User: The target is a putative bacterial pterin-4-alpha-carbinolamine dehydratase.

Target sequence: MAKLTDEELEVFLTNTEGWASQGDAIVKDFPFPGFRAAIAFVNRVADRAEEARHHPDIEIRYNHVRISLSTHDAGGVTEKDVAGAAGIDEAADSEAGAAGPDGG

Starting binder: SRMERRMEKLARRVVRVFNEVDEIREFIRIFEERLREARREGIRGKVYVVAVVNGKRAHLKFNNPEELRVFIAFMKKLLREAEAAQ

Predicted complex (target, then binder):
């Protein structure tokens, strides 16, 4: 799988909220109301990663989660990473906006 | 408006990727179909679109169908400019 060109990556980065290029990866920080909400988000991310057979790096600092996506074999960001980021944004949008049993 | 400026900027970046007239035309067809689908389904919120043309990829999100419509309008403007330059 080939890396996105700089122009393809630029299109993605300029059209998203909070994803940024860092080295060979794209990264985003996700805040939550508390630790349990952060962990719930991480579990949904894990489910998506298992289905896609493509896993991010995840850093949890209490109620903040940093997600980093890259394709090691390609030495950078590929379609898998961009697709993964979109799915993670969907999962987080539900959590960030919700007060209720389903997390939104 | 700020939204219109964002959509114009996005369109200009997209044509750096889809930079042939045929590619821009096909890109627009894909996005117009997505807009029609969103309207048929009554979607008022976020609209996600993926286009793959000649192995080139765009993964785009629009906060609502109106943003998508405005983006398509700028893409059509850029298509007309590209056609005139041929």
């Amino acid at each position: 799988m080939a890396k996105l060109t700089d122009e393809e990556l630029e299109v993605f980065l300029t059209n998203t909220e909070g994803w940024a290029s860092q080295g060979d990866a794209i990264v985003k920080d996700f805040p939550f109301p508390g630790f349990r909400a952060a962990i719930a988000f991480v579990n949904r991310v894990a489910d998506r990663a298992e289905e896609a057979r493509h896993h991010p790096d995840i850093e949890i600092r209490y109620n903040h989660v940093r997600i980093s996506l890259s394709t090691h074999d390609a030495g950078g960001v590929t379609e898998k990473d961009v697709a993964g980021a979109a799915g993670i944004d969907e999962a987080a949008d539900s959590e960030a906006g919700a007060a209720g049993p389903d997390g939104g | 408006s700020r939204m219109e400026r964002r959509m114009e900027k996005l369109a200009r970046r997209v044509v750096r990727v889809f930079n042939e007239v045929d590619e821009i035309r096909e890109f627009i067809r894909i996005f117009e179909e997505r807009l029609r689908e969103a309207r048929r389904e009554g979607i008022r919120g976020k609209v996600y679109v993926v286009a793959v043309v000649n192995g080139k990829r765009a993964h785009l999100k629009f906060n609502n169908p109106e943003e998508l419509r405005v983006f398509i309008a700028f893409m059509k403007k850029l298509l007309r400019e590209a056609e005139a330059a041929q």

All structures and binding effects here are computed and would need testing by experiment.

Is changing binder lysine 56 to alanine better, worse or the same for binding?

Advisor: Far worse, by prediction. Binder Lys56, on the second strand, only grazes target Glu8, yet without it the binder cannot be placed reliably. Its positive charge may matter near this acidic surface. The starting design remains the running best.

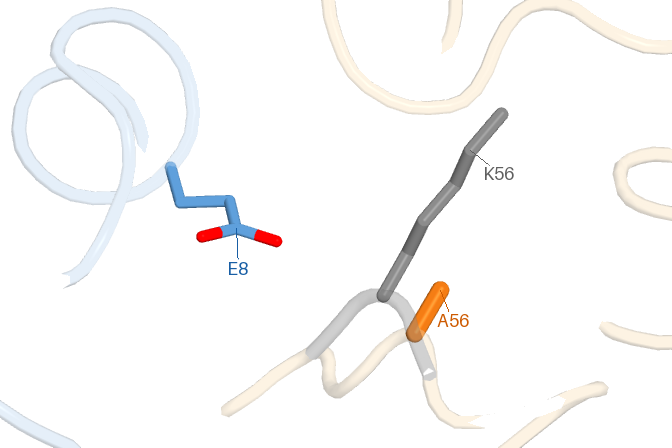
Lysine 56 to alanine, overlaid on the earlier pose near target Glu8, with the old side chain gray, the new one orange and target residues blue. The close-ups each come from a single predicted structure, whose polar contacts are dashed; the text counts only contacts that most of the models share.

User: How does binding shift, if at all, with lysine 46 to tyrosine plus tyrosine 48 to asparagine?

Advisor: Predicted binding hardly shifts, so neither change is kept. In a binder loop, Tyr46 replaces a salt bridge to target Asp93 with a hydrogen bond and packing. On the first strand, binder Tyr48 rests against target Glu90, whereas Asn48 only skims Glu90 and Ala86. Binder Lys61 gains a salt bridge to target Asp89, so gains and losses may cancel.

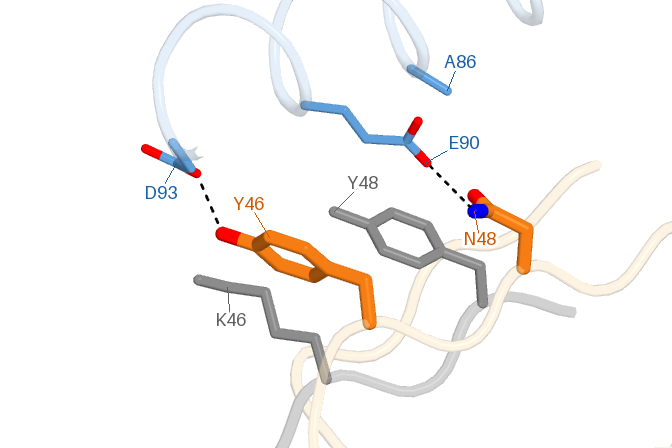
Lysine 46 to tyrosine and tyrosine 48 to asparagine, with target Ala86, Glu90 and Asp93.

User: Say whether leucine 10 to glutamine plus lysine 46 to arginine hurts or helps.

Advisor: It hurts predicted binding badly, and both changes are dropped. Beforehand, Leu10 on the binder's first helix lies against target Asn15, and binder Lys46 pairs with target Asp93. Afterward there is no dependable bound arrangement, and neither change can be singled out.

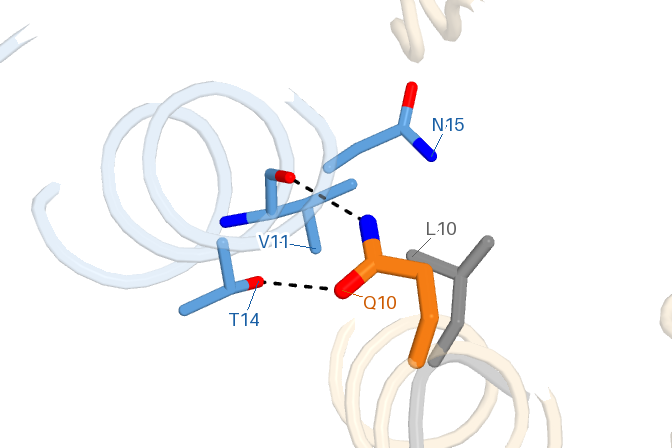
Leucine 10 to glutamine, with target Val11, Thr14 and Asn15.

User: True or false: arginine 13 to alanine weakens binding.

Advisor: False, it is predicted to bind more strongly and becomes the running best. Binder Arg13, on the first helix, forms a salt bridge with target Glu10 and leans on Thr14. Alanine gives those up but sits against target Glu10 and Val11, while binder Lys9 and Leu10 now reach Thr14. A small side chain probably lets the helix settle closer.

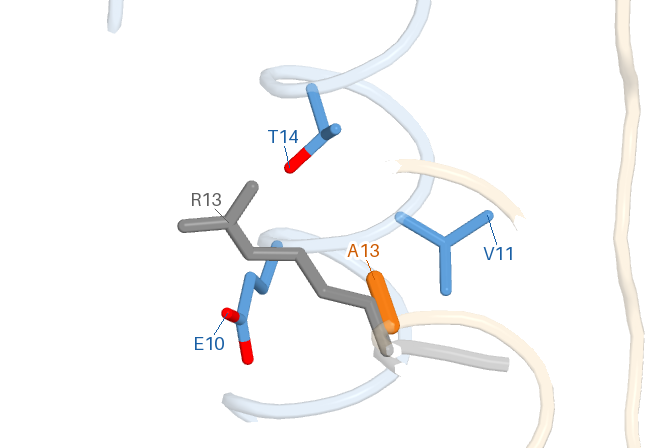
Arginine 13 to alanine, with target Glu10, Val11 and Thr14.

User: Would tyrosine 48 to glutamate be a gain or a loss?

Advisor: A large predicted loss, so tyrosine stays. In the running best, binder Tyr48 lies against target Glu90 and hydrogen-bonds to Asp93. With glutamate, no convincing complex emerges, plausibly because those acidic residues repel the added negative charge.

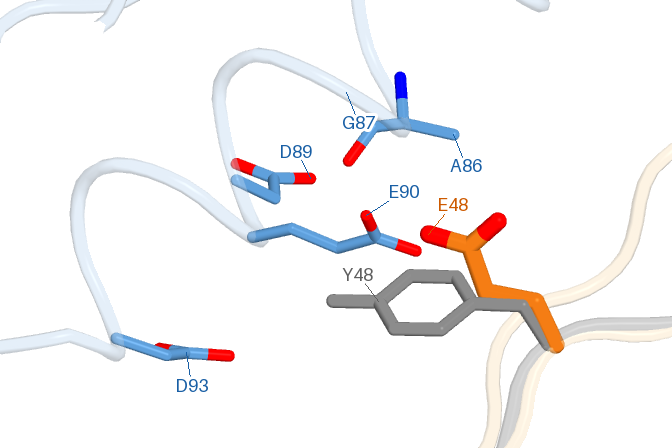
Tyrosine 48 to glutamate, overlaid on the earlier pose near target Asp89, Glu90 and Asp93.

User: Choose one label for alanine 58 to valine plus histidine 59 to phenylalanine: beneficial, detrimental or neutral.

Advisor: Strongly beneficial in the predictions, making this the running best. Both sit on the binder's second strand, where Val58, like the alanine, only brushes target Val11. Binder His59 hydrogen-bonds to target Glu79 and contacts Val82 and Ala83, while Phe59 lies against Glu79 and Val82. Binder Leu60 also gains contact with target Val11, though binder Tyr48 loses its packing against target Glu90. A more hydrophobic strand may suit the target's two valines, but the credit belongs to the pair of changes.

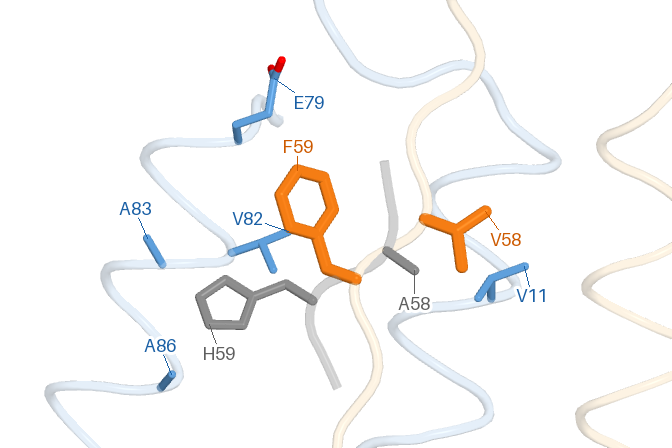
Alanine 58 to valine and histidine 59 to phenylalanine, with target Val11, Glu79, Val82 and Ala83.

User: Is phenylalanine 59 to isoleucine better, worse or the same as the running best?

Advisor: Worse, as modelled, so phenylalanine stays. Binder Ile59 still touches target Val82 but no longer Glu79. Binder Arg57 also loses its backbone hydrogen bond to target Glu8, and binder Leu60 its contact with target Val11. The broad ring may help seat the whole strand.

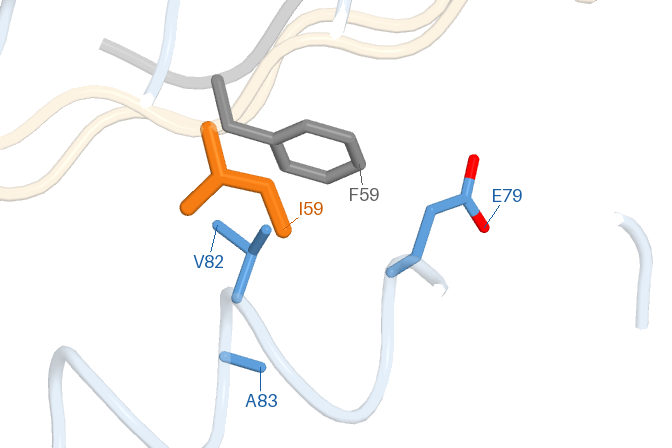
Phenylalanine 59 to isoleucine, with target Glu79, Val82 and Ala83.

User: How does binding shift with arginine 57 to isoleucine?

Advisor: Computed binding shifts sharply downward, and the change is dropped. From the second strand, binder Arg57 forms salt bridges with target Glu8 and Glu79, hydrogen-bonds to the backbone of Ala2 and Lys3, and rests on Leu4. Isoleucine lacks the charge, reach and side-chain donors for this network, which likely explains why the design finds no reliable placement.

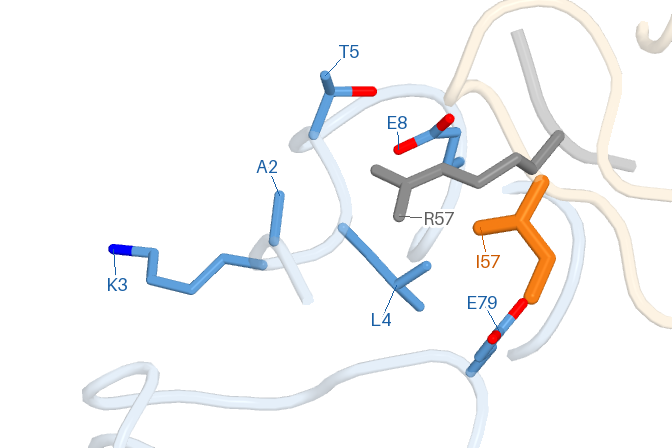
Arginine 57 to isoleucine, with target Ala2, Lys3, Leu4, Glu8 and Glu79.

User: Does phenylalanine 27 to alanine hurt or help?

Advisor: It helps predicted binding and joins the running best. Position 27 is on the binder's second helix, and neither side chain keeps a steady hold on the target. Elsewhere, binder Val58 settles against target Val11, while binder Arg57 and Leu60 lose some packing. These contacts do not explain the gain, which may be indirect.

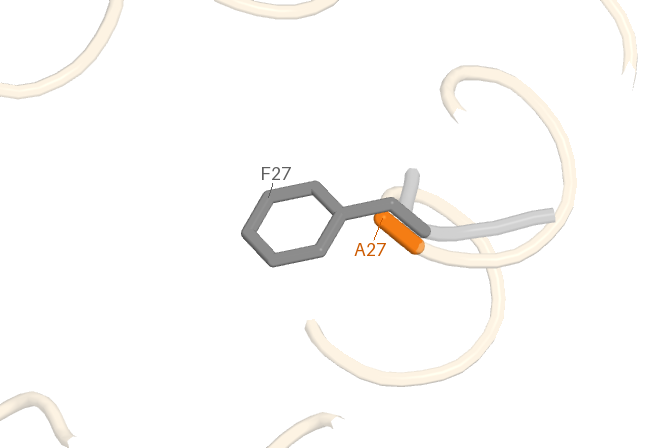
Phenylalanine 27 to alanine, with no target residue near enough to draw.

User: True or false: alanine 13 to isoleucine weakens binding.

Advisor: True, it is expected to be weaker, so alanine stays. Binder Ala13 now rests only on target Val11. Isoleucine reaches target Glu10 and Thr14 too, but binder Leu10 loses its contact with Thr14. As with arginine, bulk here may prop the helix away from the target.

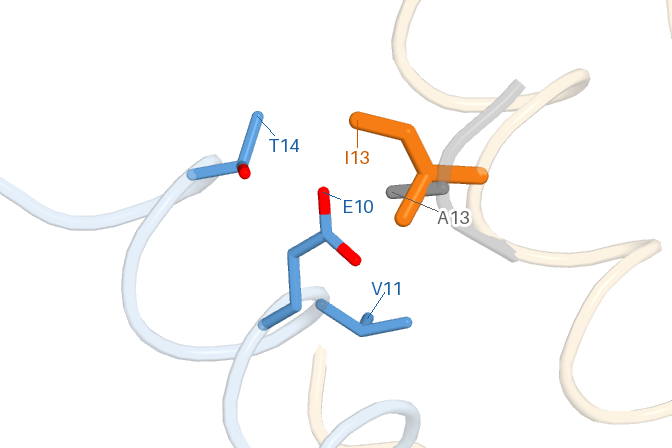
Alanine 13 to isoleucine, with target Glu10, Val11 and Thr14.

User: Would leucine 60 to alanine be a gain or a loss?

Advisor: Neither, by prediction, and the running best stands. On the second strand, binder Leu60 only skims target Val11 and Asn15, and alanine still grazes Asn15. Although binder Leu10 slips off target Thr14, the bulk at position 60 seems to contribute little.

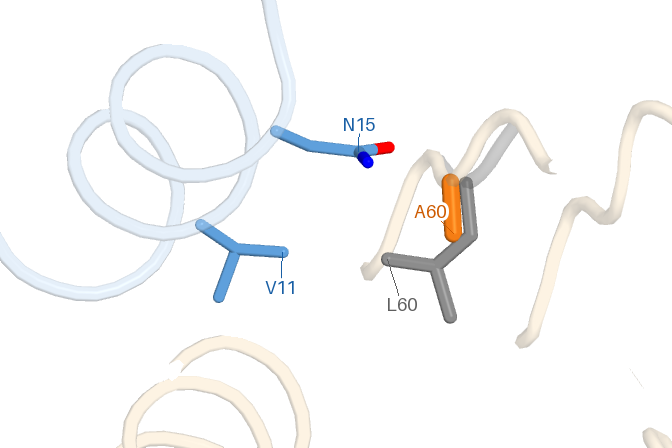
Leucine 60 to alanine, with target Val11 and Asn15.

User: Choose one label for leucine 60 to asparagine: beneficial, detrimental or neutral.

Advisor: Detrimental to modelled binding, so leucine stays. Binder Asn60 replaces leucine's glancing contacts with a hydrogen bond to target Asn15. Since alanine is tolerated, polarity is a likelier problem than size: the bond may not repay the cost of stripping water from the amide.

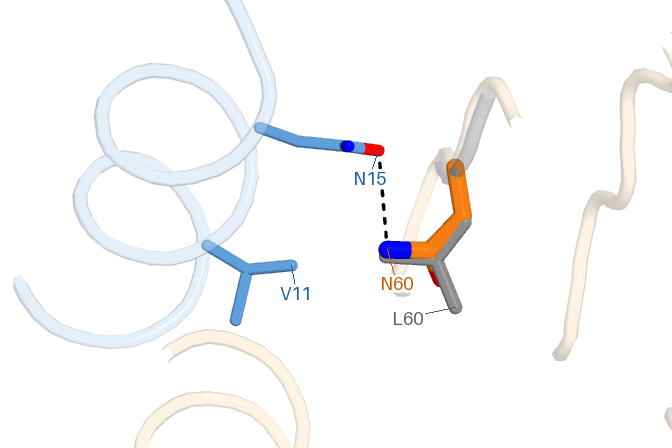
Leucine 60 to asparagine, with target Val11 and Asn15.

User: Is leucine 10 to asparagine better, worse or the same?

Advisor: About the same in the predictions, and it is not carried forward. Binder Leu10 lies against target Thr14 and Asn15. Asparagine lets go of Thr14 but stays on Asn15 and hydrogen-bonds to its backbone. That bond, with extra packing from binder Ala13 and Leu60, may make up the difference.

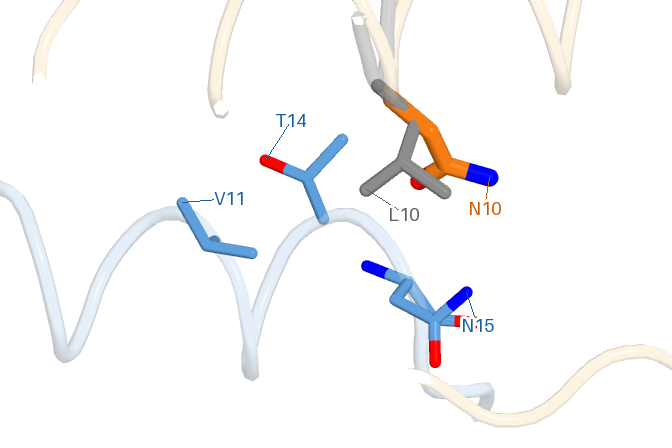
Leucine 10 to asparagine, with target Val11, Thr14 and Asn15.

User: How does binding shift with phenylalanine 59 to valine?

Advisor: It shifts far downward, by prediction, so phenylalanine stays. Binder Val59 loses the ring's contacts with target Glu79 and Val82 and merely brushes Asn15. Binder Lys46 loses its salt bridge to target Asp93, and binder Arg57 its bonds to target Ala2 and Lys3. Valine costs more than isoleucine did, suggesting that this site needs a large side chain.

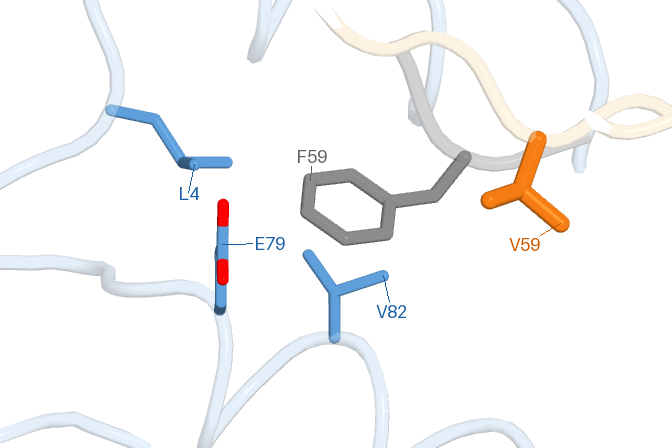
Phenylalanine 59 to valine, with target Leu4, Glu79 and Val82.

User: Say whether arginine 57 to serine hurts or helps.

Advisor: It hurts computed binding greatly, and arginine stays. Binder Ser57 keeps the backbone hydrogen bond to target Glu8 and makes a hydrogen bond to Glu79, but the salt bridges and the bonds to target Ala2 and Lys3 disappear. Binder Phe59 also parts from target Glu79. Polarity alone apparently cannot replace arginine's length and charge.

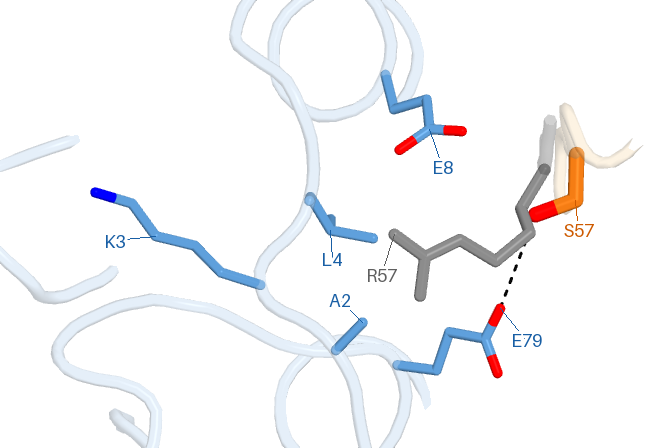
Arginine 57 to serine, with target Ala2, Lys3, Glu8 and Glu79.

User: True or false: glycine 55 to asparagine weakens binding.

Advisor: False; predicted binding barely moves, and the running best is unchanged. This binder loop position only grazes target Glu8 with either residue, so the added side chain seems to find little to engage.

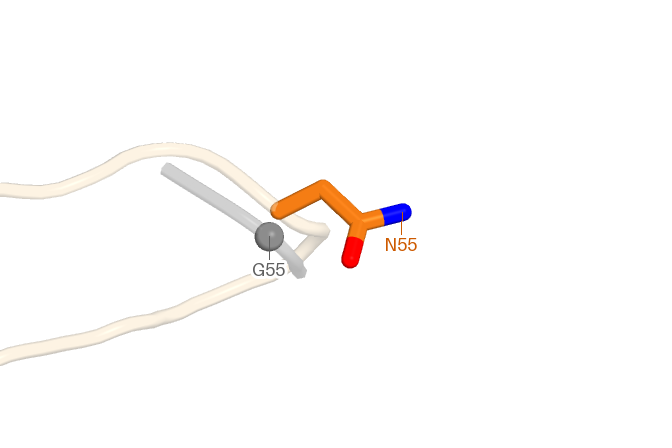
Glycine 55 to asparagine, with no target residue near enough to draw.

User: Would valine 17 to asparagine plus arginine 57 to glutamine be a gain or a loss?

Advisor: A large predicted loss, and neither is kept. Val17, on the binder's first helix, nestles against target Glu7 and Glu8, while binder Arg57 bridges target Glu8 and Glu79. With both replaced, no trustworthy complex is found. Losing the arginine could be enough, judging by the other changes there, so the valine's share is unknown.

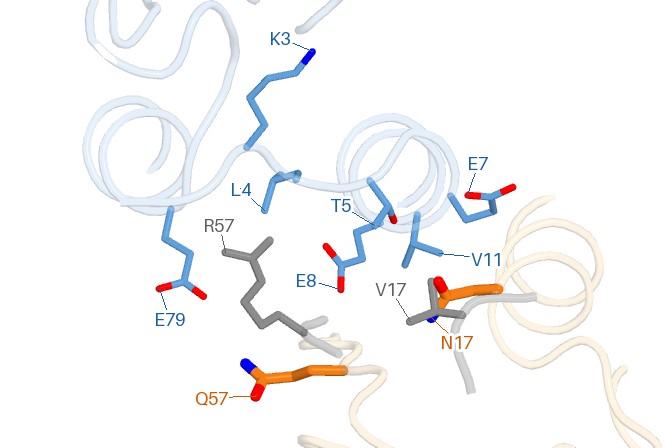
Valine 17 to asparagine and arginine 57 to glutamine, with target Glu7, Glu8, Val11 and Glu79.

User: Which design comes out best overall?

Advisor: The one combining arginine 13 to alanine, phenylalanine 27 to alanine, alanine 58 to valine and histidine 59 to phenylalanine. It is predicted to bind far better than the start, with a confidently modelled interface.

Its sequence: SRMERRMEKLARAVVRVFNEVDEIREAIRIFEERLREARREGIRGKVYVVAVVNGKRVFLKFNNPEELRVFIAFMKKLLREAEAAQ

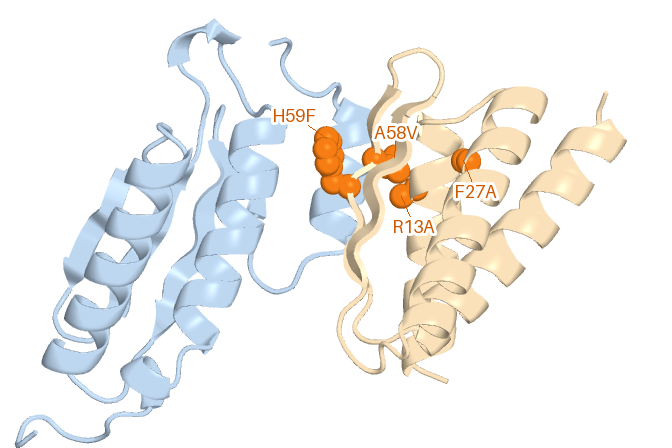
The final complex, with the target pale blue, the binder pale orange and side chains that differ from the start as orange spheres.

User: What does this target want from a binder?

Advisor: The predictions favor a second strand anchored by binder Arg57, long and positive between target Glu8 and Glu79, and binder Phe59, a large ring against target Glu79 and Val82. Beside them, binder Val58 meets target Val11. On the first helix they favor a small Ala13 facing that same valine, with binder Leu10 and Val17 packing on either side and binder Arg16 paired with target Glu10. Binder Lys46 and Tyr48 engage target Asp93 and Glu90. Binder Lys56 and Ala27 are also favored, despite little or no direct contact.

There is some freedom, since the binder tolerates asparagine at 10 or 55 and alanine at 60. The predictions argue against removing Lys56 or Arg57, shrinking Phe59, adding bulk at 13, or placing glutamate at 48 or asparagine at 60.